Substitutions in a minibinder directed at pantetheine-phosphate adenylyltransferase

The target was pantetheine-phosphate adenylyltransferase from Pumilibacter, and the binder was a minibinder of 85 residues.

Target sequence: MTDIGLLAGSFDPFTLGHYDIAVRAAKLFTHLYIGVAADTGNKRCVATLQERTEIVKKSVADISNVCVYTFDGFLTDFAKEIGASTVVRGLRTFKDFEYEKSLSQVYKSQWKDIETVFLISLPEFSHISGTIVRDLALSGGSLTGYVCESARKSVEKVYGRRG

Starting binder sequence: MSRKELYRQILENVIEAIPPESKEEEEKLKELKEKLEEAIEKGMSAKEMLEALEKIQEKYGGRSEKASGLLEMTIKIVKKELKKE

Backbone model:
């Protein structure tokens, strides 16, 4: 079993698709870190870093070998700092693969020992994205089946309509 | 990420994973967190952080599976930092 894996993303918000990947990744590593990326100058999440992180923590609270961190800057610098030489990414579509392949090459260019492992999304989660969850929450649609029940009310509060 | 920010997040995660057994213990954990946060801000060394985590592990490490696992993980992180010193 590989020692440390890193599943990183903006998680705006963390979805049931992300949870599926986290559970499966946690079985492959002694420890799984989930890194919530701070906004960069050119990328703005709808929710604050604190809000996104709380949703992740609530979502994965039942997984004993998972720990949640926030980071800013390049993922590879964070990965080095925490000793995670294996990055885990989920793949939903063919377009995801081309993007993720390019990203893994960038990581490798910054740290030669880093490896990227891909987990293919299960069919029942392949339709779930942060954009769809945000759109559902904003329009008052049901989030059941899109986010973890442990975090559903938090996602509704953060992304829902405010009257 | 700076050493201070890493240690702050380690402390936050570790304390959150410890279920207090009483209101008095909850207050003691809050006081411990505040004290260590201050020490981290002043420039806590890897050795000092490791000693703090090992003390927490000894007293609270068996309180839950999550607390036990997080302490093992975070002690390993800090030991790697200590080797660089």
């Amino acid at each position: 079993m590989t020692d440390i894996g890193l599943l990183a993303g903006s998680f705006d918000p963390f979805t049931l698709g992300h949870y599926d990947i986290a559970v499966r990744a946690a079985k492959l590593f002694t420890h799984l870190y989930i890194g919530v990326a701070a906004d960069t100058g050119n990328k703005r999440c709808v929710a604050t870093l604190q809000e996104r992180t709380e949703i992740v923590k609530k979502s994965v609270a039942d997984i004993s070998n998972v720990c949640v961190y926030t980071f800013d800057g390049f993922l590879t610098d964070f990965a080095k700092e925490i000793g995670a030489s294996t990055v885990v990414r989920g793949l939903r579509t063919f377009k995801d693969f081309e993007y993720e392949k390019s990203l893994s090459q960038v990581y490798k260019s910054q740290w030669k020992d880093i490896e990227t492992v891909f987990l293919i999304s299960l069919p029942e989660f392949s339709h779930i994205s942060g954009t769809i969850v945000r759109d559902l929450a904003l329009s008052g649609g049901s989030l059941t089946g899109y986010v973890c029940e442990s975090a559903r009310k938090s996602v509704e509060k953060v992304y829902g309509r405010r009257g | 990420m700076s050493r201070k920010e890493l240690y702050r997040q380690i402390l936050e995660n570790v304390i959150e994973a410890i279920p207090p057994e009483s209101k008095e213990e909850e207050e003691k954990l809050k006081e411990l967190k505040e004290k260590l946060e201050e020490a981290i801000e002043k420039g806590m060394s890897a050795k000092e952080m490791l000693e703090a985590l090992e003390k927490i592990q000894e007293k609270y490490g068996g309180r839950s599976e999550k607390a036990s696992g997080l302490l093992e993980m975070t002690i390993k992180i800090v030991k790697k930092e200590l080797k660089k010193e």

All structures and all effects on binding described here were computed, and none was measured.

The starting design served as the first parent. With Q9K, this binder was predicted to grip the target worse than the parent did. Residue 9 lies in helix 1 of the binder, and the substitution replaced a neutral, polar side chain with a longer, positively charged one. Neither the parent nor the variant was placed on the target with confidence, so no contact could be assigned to either side chain and the loss remained unexplained. The starting design was kept as the parent.

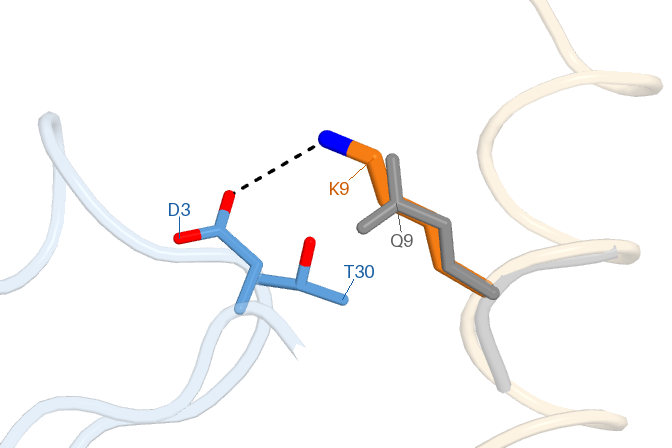
Close-up of Q9K with the old binder laid onto the new pose, showing the old side chain in gray, the new one in orange, and target residues D3 and T30 in blue. These views use one predicted model apiece and draw its polar contacts as dashes; the text follows the consensus of the predictions, so the two can differ.

Were the binder to take on E65L + M73L + K76N, the result would be a predicted loss of binding. All three positions lie in helix 4. E65L removed a negative charge, K76N removed a positive one, and M73L exchanged one greasy side chain for another. No reliable placement was available before or after the change, so the contacts did not explain the result, nor could the loss be divided among the three substitutions. The parent was unchanged.

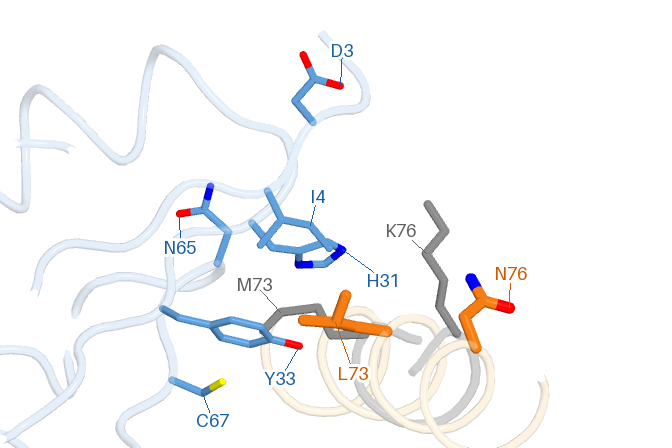
Close-up of M73L and K76N in the binder, with target residues D3, I4, H31, Y33, N65 and C67.

N13D in the binder, when compared with the parent, produced looser predicted binding. Residue 13 sits in helix 1, and here a neutral amide gave way to a negatively charged carboxylate of nearly the same size. A preference for the amide at this position was therefore a plausible inference, although the parent and the variant both lacked a trustworthy pose and no contact could confirm it. The substitution was not carried forward.

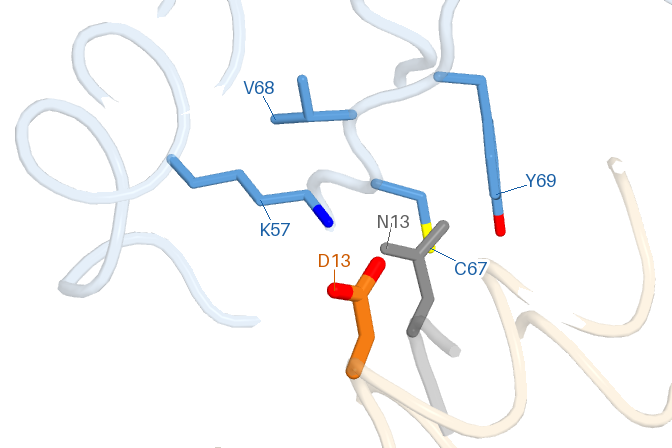
Close-up of N13D in the binder, with target residues K57, C67, V68 and Y69.

Model output for Q9S showed impaired binding to the target. This variant returned to position 9 of helix 1, this time with a side chain that was still polar and neutral but much shorter than glutamine. The shorter reach may have counted against serine. That was only an inference, since the interface was again too uncertain to show what either residue touched. The starting design remained the parent.

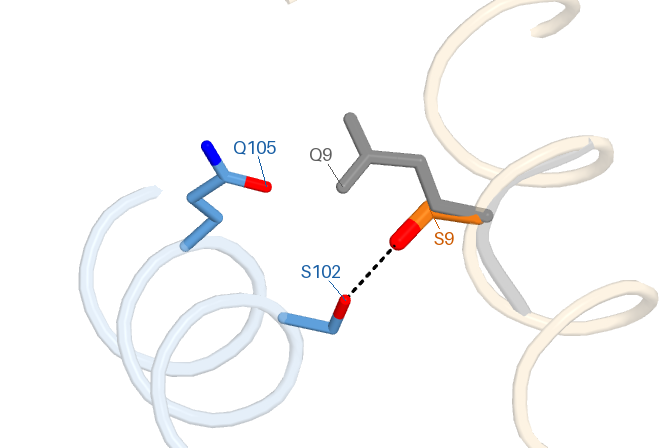
Close-up of Q9S with the old binder laid onto the new pose, with target residues S102 and Q105.

Predicted engagement of the target by the N13E variant waned. Glutamate at position 13 of helix 1 was both longer than the original asparagine and negatively charged. The result agreed with an inferred preference for a neutral amide there, but neither model gave a dependable set of contacts, so the cause stayed open. The parent was retained.

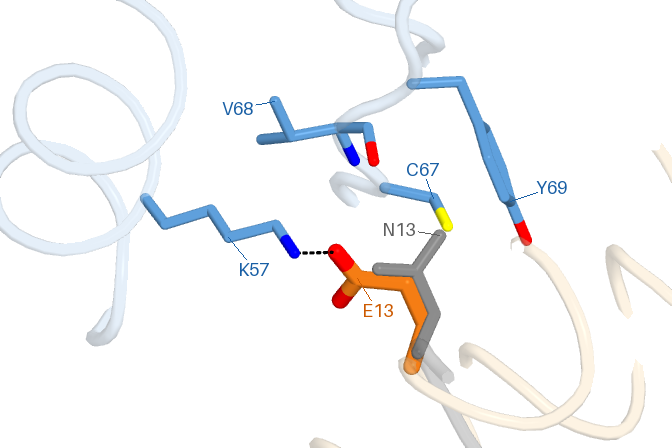
Close-up of N13E in the binder, with target residues K57, C67, V68 and Y69.

The I40V + G69Q + I77L variant, once scored, was judged beneficial, with better predicted binding than the parent. Residue 40 is in helix 2, and residues 69 and 77 are in helix 4. The parent still had no confident placement, whereas the variant did. In it, Q69 lay against S64 and N65 of the target and L77 lay against the target's I82, while V40 made no steady contact. Glycine has no side chain to offer, so glutamine probably added surface at position 69. The three changes came together, however, and the gain could not be credited to any one of them. This variant became the new parent.

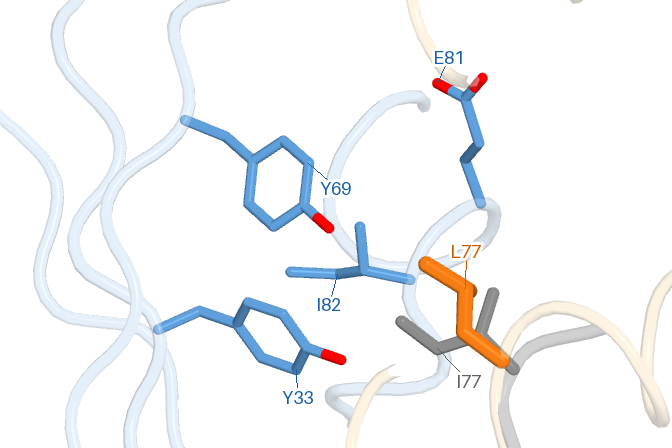
Close-up of I77L in the binder, with target residues Y33, Y69, E81 and I82.

With N13E + E16K + E65F, this binder was predicted to grip the target far worse. In the parent, N13 hydrogen-bonded to the target's K57 and to the backbone of V68, and also rested against C67. One turn further along helix 1, E16 formed a salt bridge with the same K57, and E65 in helix 4 touched S64. The variant lost its confident pose, and with it every one of these contacts. E16K would have set a positive charge near the positively charged K57, which probably contributed, but the three effects could not be separated. The parent stood.

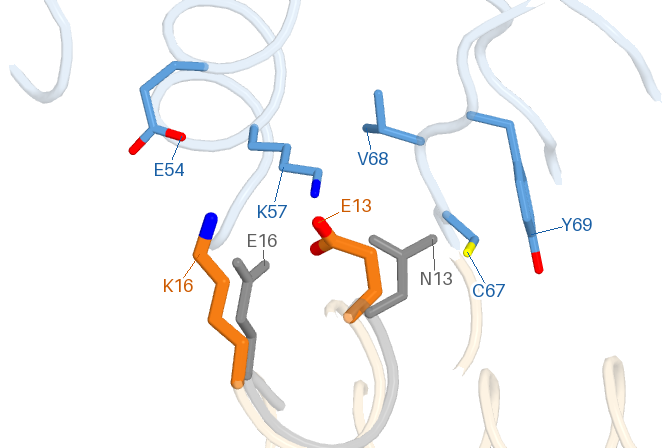
Close-up of N13E and E16K, the variant laid onto the earlier design's pose, with target residues E54, K57, C67, V68 and Y69.

Were the binder to take on N13L + E72K + K76R, the result would be a large predicted loss of binding. The parent's N13 made the hydrogen bonds to K57 and V68 already described. In helix 4, E72 packed against H31 of the target and K76 formed a salt bridge with the target's D3. No confident placement survived in the variant. Leucine cannot form side-chain hydrogen bonds, which offered a likely partial reason, though E72K and K76R were present too and may have shared in the loss. None of the three was kept.

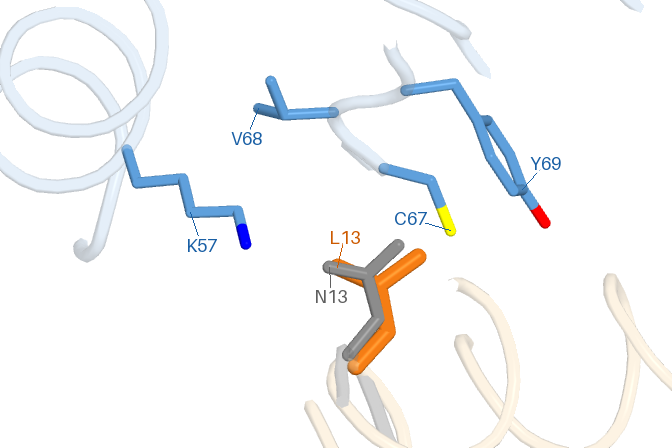
Close-up of N13L in the binder, with target residues K57, C67, V68 and Y69.

L77I in the binder, when compared with the parent, produced looser predicted binding. L77, near the end of helix 4, had rested against the target's I82, and the isoleucine variant had no reliable pose. The two side chains are equally greasy and equal in size, so the difference presumably lay in their shape. As a single substitution, this variant did isolate a preference for leucine over isoleucine at position 77 in this parent, which was kept.

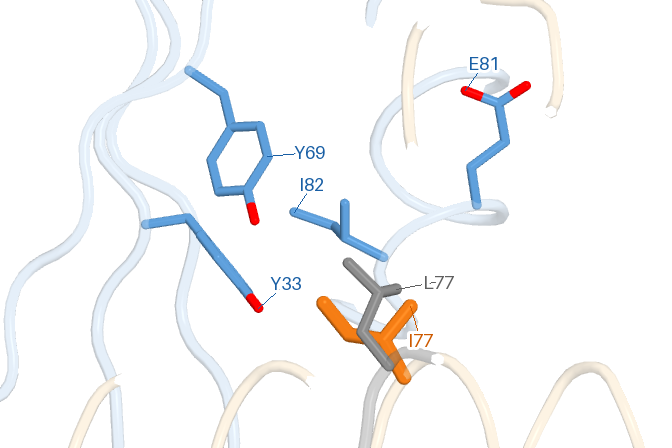
Close-up of L77I in the binder, with target residues Y33, Y69, E81 and I82.

Model output for L6V + I10Q + L70I showed impaired binding to the target. In the parent, L6 and I10 of helix 1 both lay against the ring of the target's Y69, and L70 of helix 4 lay against C67. The variant could not be placed with confidence. I10Q put a polar side chain where a greasy one had met an aromatic ring, a plausible source of some of the loss, but L6V and L70I were not tested apart from it. The parent was unchanged.

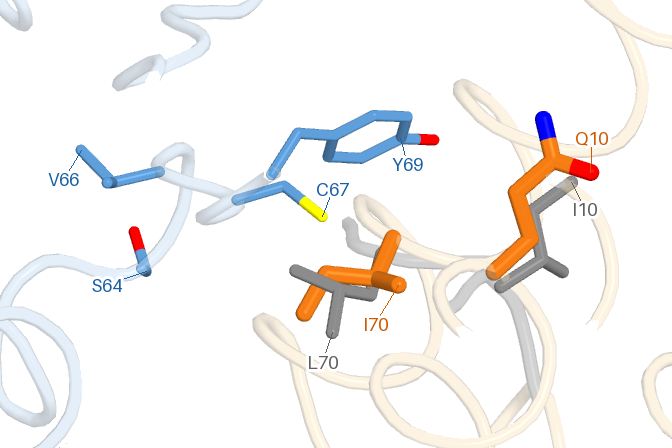
Close-up of L70I and I10Q in the binder, with target residues S64, V66, C67 and Y69.

Predicted engagement of the target by the N13E + Q69M + L77I variant waned severely. The substitutions affected N13 with its hydrogen bonds to K57 and V68, Q69 with its contacts to S64 and N65, and L77 with its contact to I82. All of these were absent from the variant, which had no confident pose. L77I had already weakened predicted binding on its own in this parent, so it probably contributed here. The share due to N13E or Q69M could not be determined. The variant was set aside.

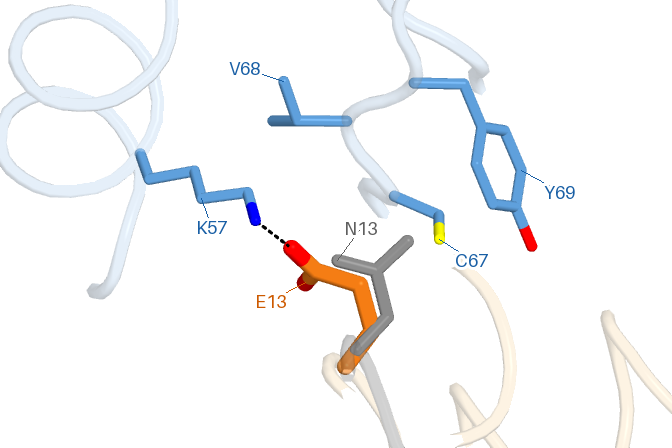
Close-up of N13E in the binder, with target residues K57, C67, V68 and Y69.

The L70T variant, once scored, was judged strongly beneficial, with far better predicted binding than the parent. Position 70 in helix 4 kept its contact with the target's C67 after the change. Elsewhere, Q69 gained a hydrogen bond to H31 and M73 came to rest against V66, while N13 lost its packing against C67. Threonine is smaller and more polar than leucine, which may have eased the fit beside C67 and let the neighboring side chains settle. As the only substitution made, L70T accounted for the whole gain, and it was carried into the new parent.

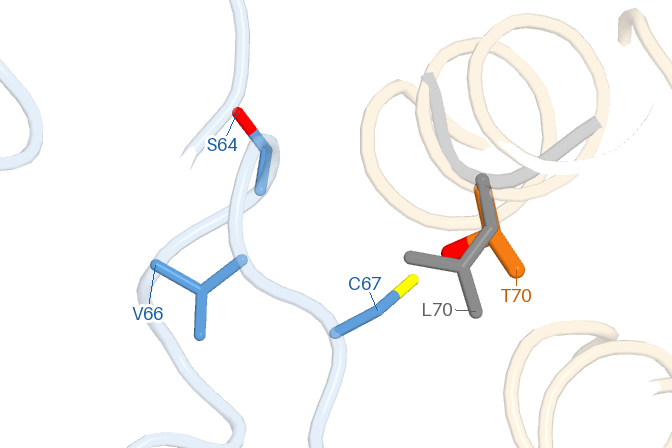
Close-up of L70T in the binder, with target residues S64, V66 and C67.

With L77K, this binder was predicted to grip the target far worse. Lysine kept some contact with I82, and it added packing against the target's E81 and a hydrogen bond to that residue's backbone. The unfavorable approach of the binder's own E81 to the target's E81 also disappeared. Against this, N13 lost its hydrogen bond to K57 and M73 lost its contact with V66. A charged side chain was probably a poor substitute for a greasy one beside I82, and the new contacts did not compensate. The parent retained L77.

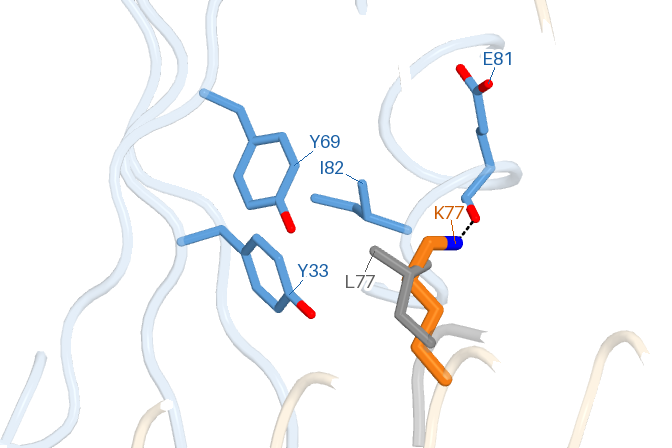
Close-up of L77K in the binder, with target residues Y33, Y69, E81 and I82.

Were the binder to take on K80R, the result would be no real change in predicted binding. The binder's K80, in helix 4, hydrogen-bonded to the backbone of the target's own K80 and packed against G83. Arginine preserved both contacts and added one with I82, while M1 at the start of the binder lost its contact with the target's E81. Both side chains are long and positively charged, which probably explained why they were interchangeable. The parent was kept.

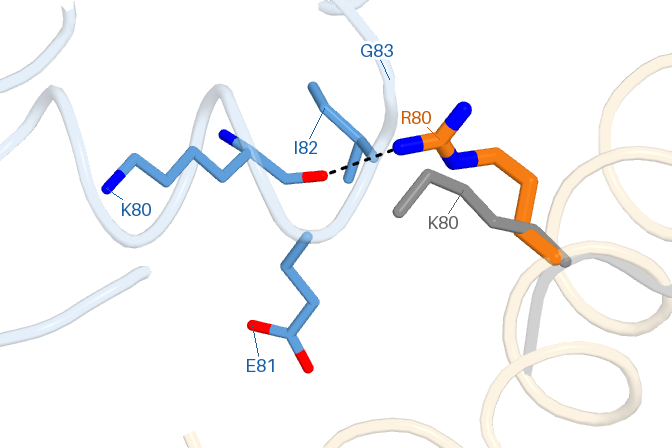
Close-up of K80R in the binder, with target residues K80, E81, I82 and G83.

L11V in the binder, when compared with the parent, produced equivalent predicted binding. Neither leucine nor valine at this position of helix 1 made a steady contact with the target, which fitted the small effect. The one recorded difference was again the loss of packing between the binder's M1 and the target's E81. The substitution was not adopted.

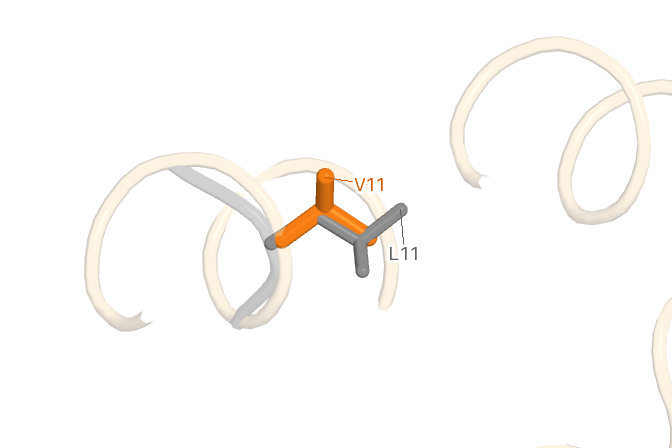
Close-up of L11V in the binder, where no target residue is close enough to be drawn.

The best design overall was therefore the L70T variant, which also carried I40V, G69Q and I77L. Its predicted binding was far better than that of the starting design, and its interface was modeled with confidence.

Final binder sequence: MSRKELYRQILENVIEAIPPESKEEEEKLKELKEKLEEAVEKGMSAKEMLEALEKIQEKYGGRSEKASQTLEMTIKLVKKELKKE

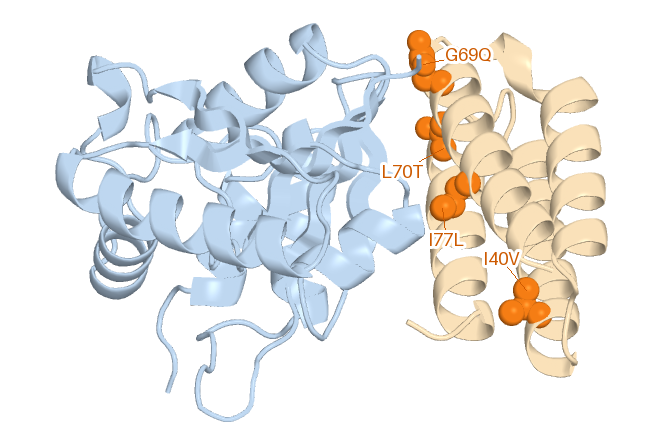
The whole final complex, with the target in pale blue, the binder in pale orange, and the side chains that differ from the starting design as orange spheres.

The predictions favored a binder that meets this target with helices 1 and 4. On helix 1, position 13 favored asparagine, which bonded to K57 and the backbone of V68. Aspartate and glutamate were each worse alone in the starting design, and leucine appeared only in a combination that failed badly. Position 9 favored glutamine, which in the final model contacted Y69 and T70; lysine and serine were both worse. An acidic residue at position 16 suited K57, and greasy residues at 6 and 10 suited Y69, although changes at these three positions were tried only in combinations.

On helix 4, position 77 called for leucine against I82, since isoleucine was worse and lysine much worse. Position 70 favored threonine over leucine beside C67. Glutamine at 69 reached H31, S64 and N65, and methionine at 73 met a mixed patch of H31, Y33, N65, V66 and C67, but neither was tested in isolation. Position 80 accepted lysine or arginine. The predictions advised against placing positive charge near K57, charge beside I82, or a polar side chain against Y69, the first and last of these with less certainty. The binder's E81, close to the like-charged E81 of the target, was left as a possible weakness that no substitution had tested directly.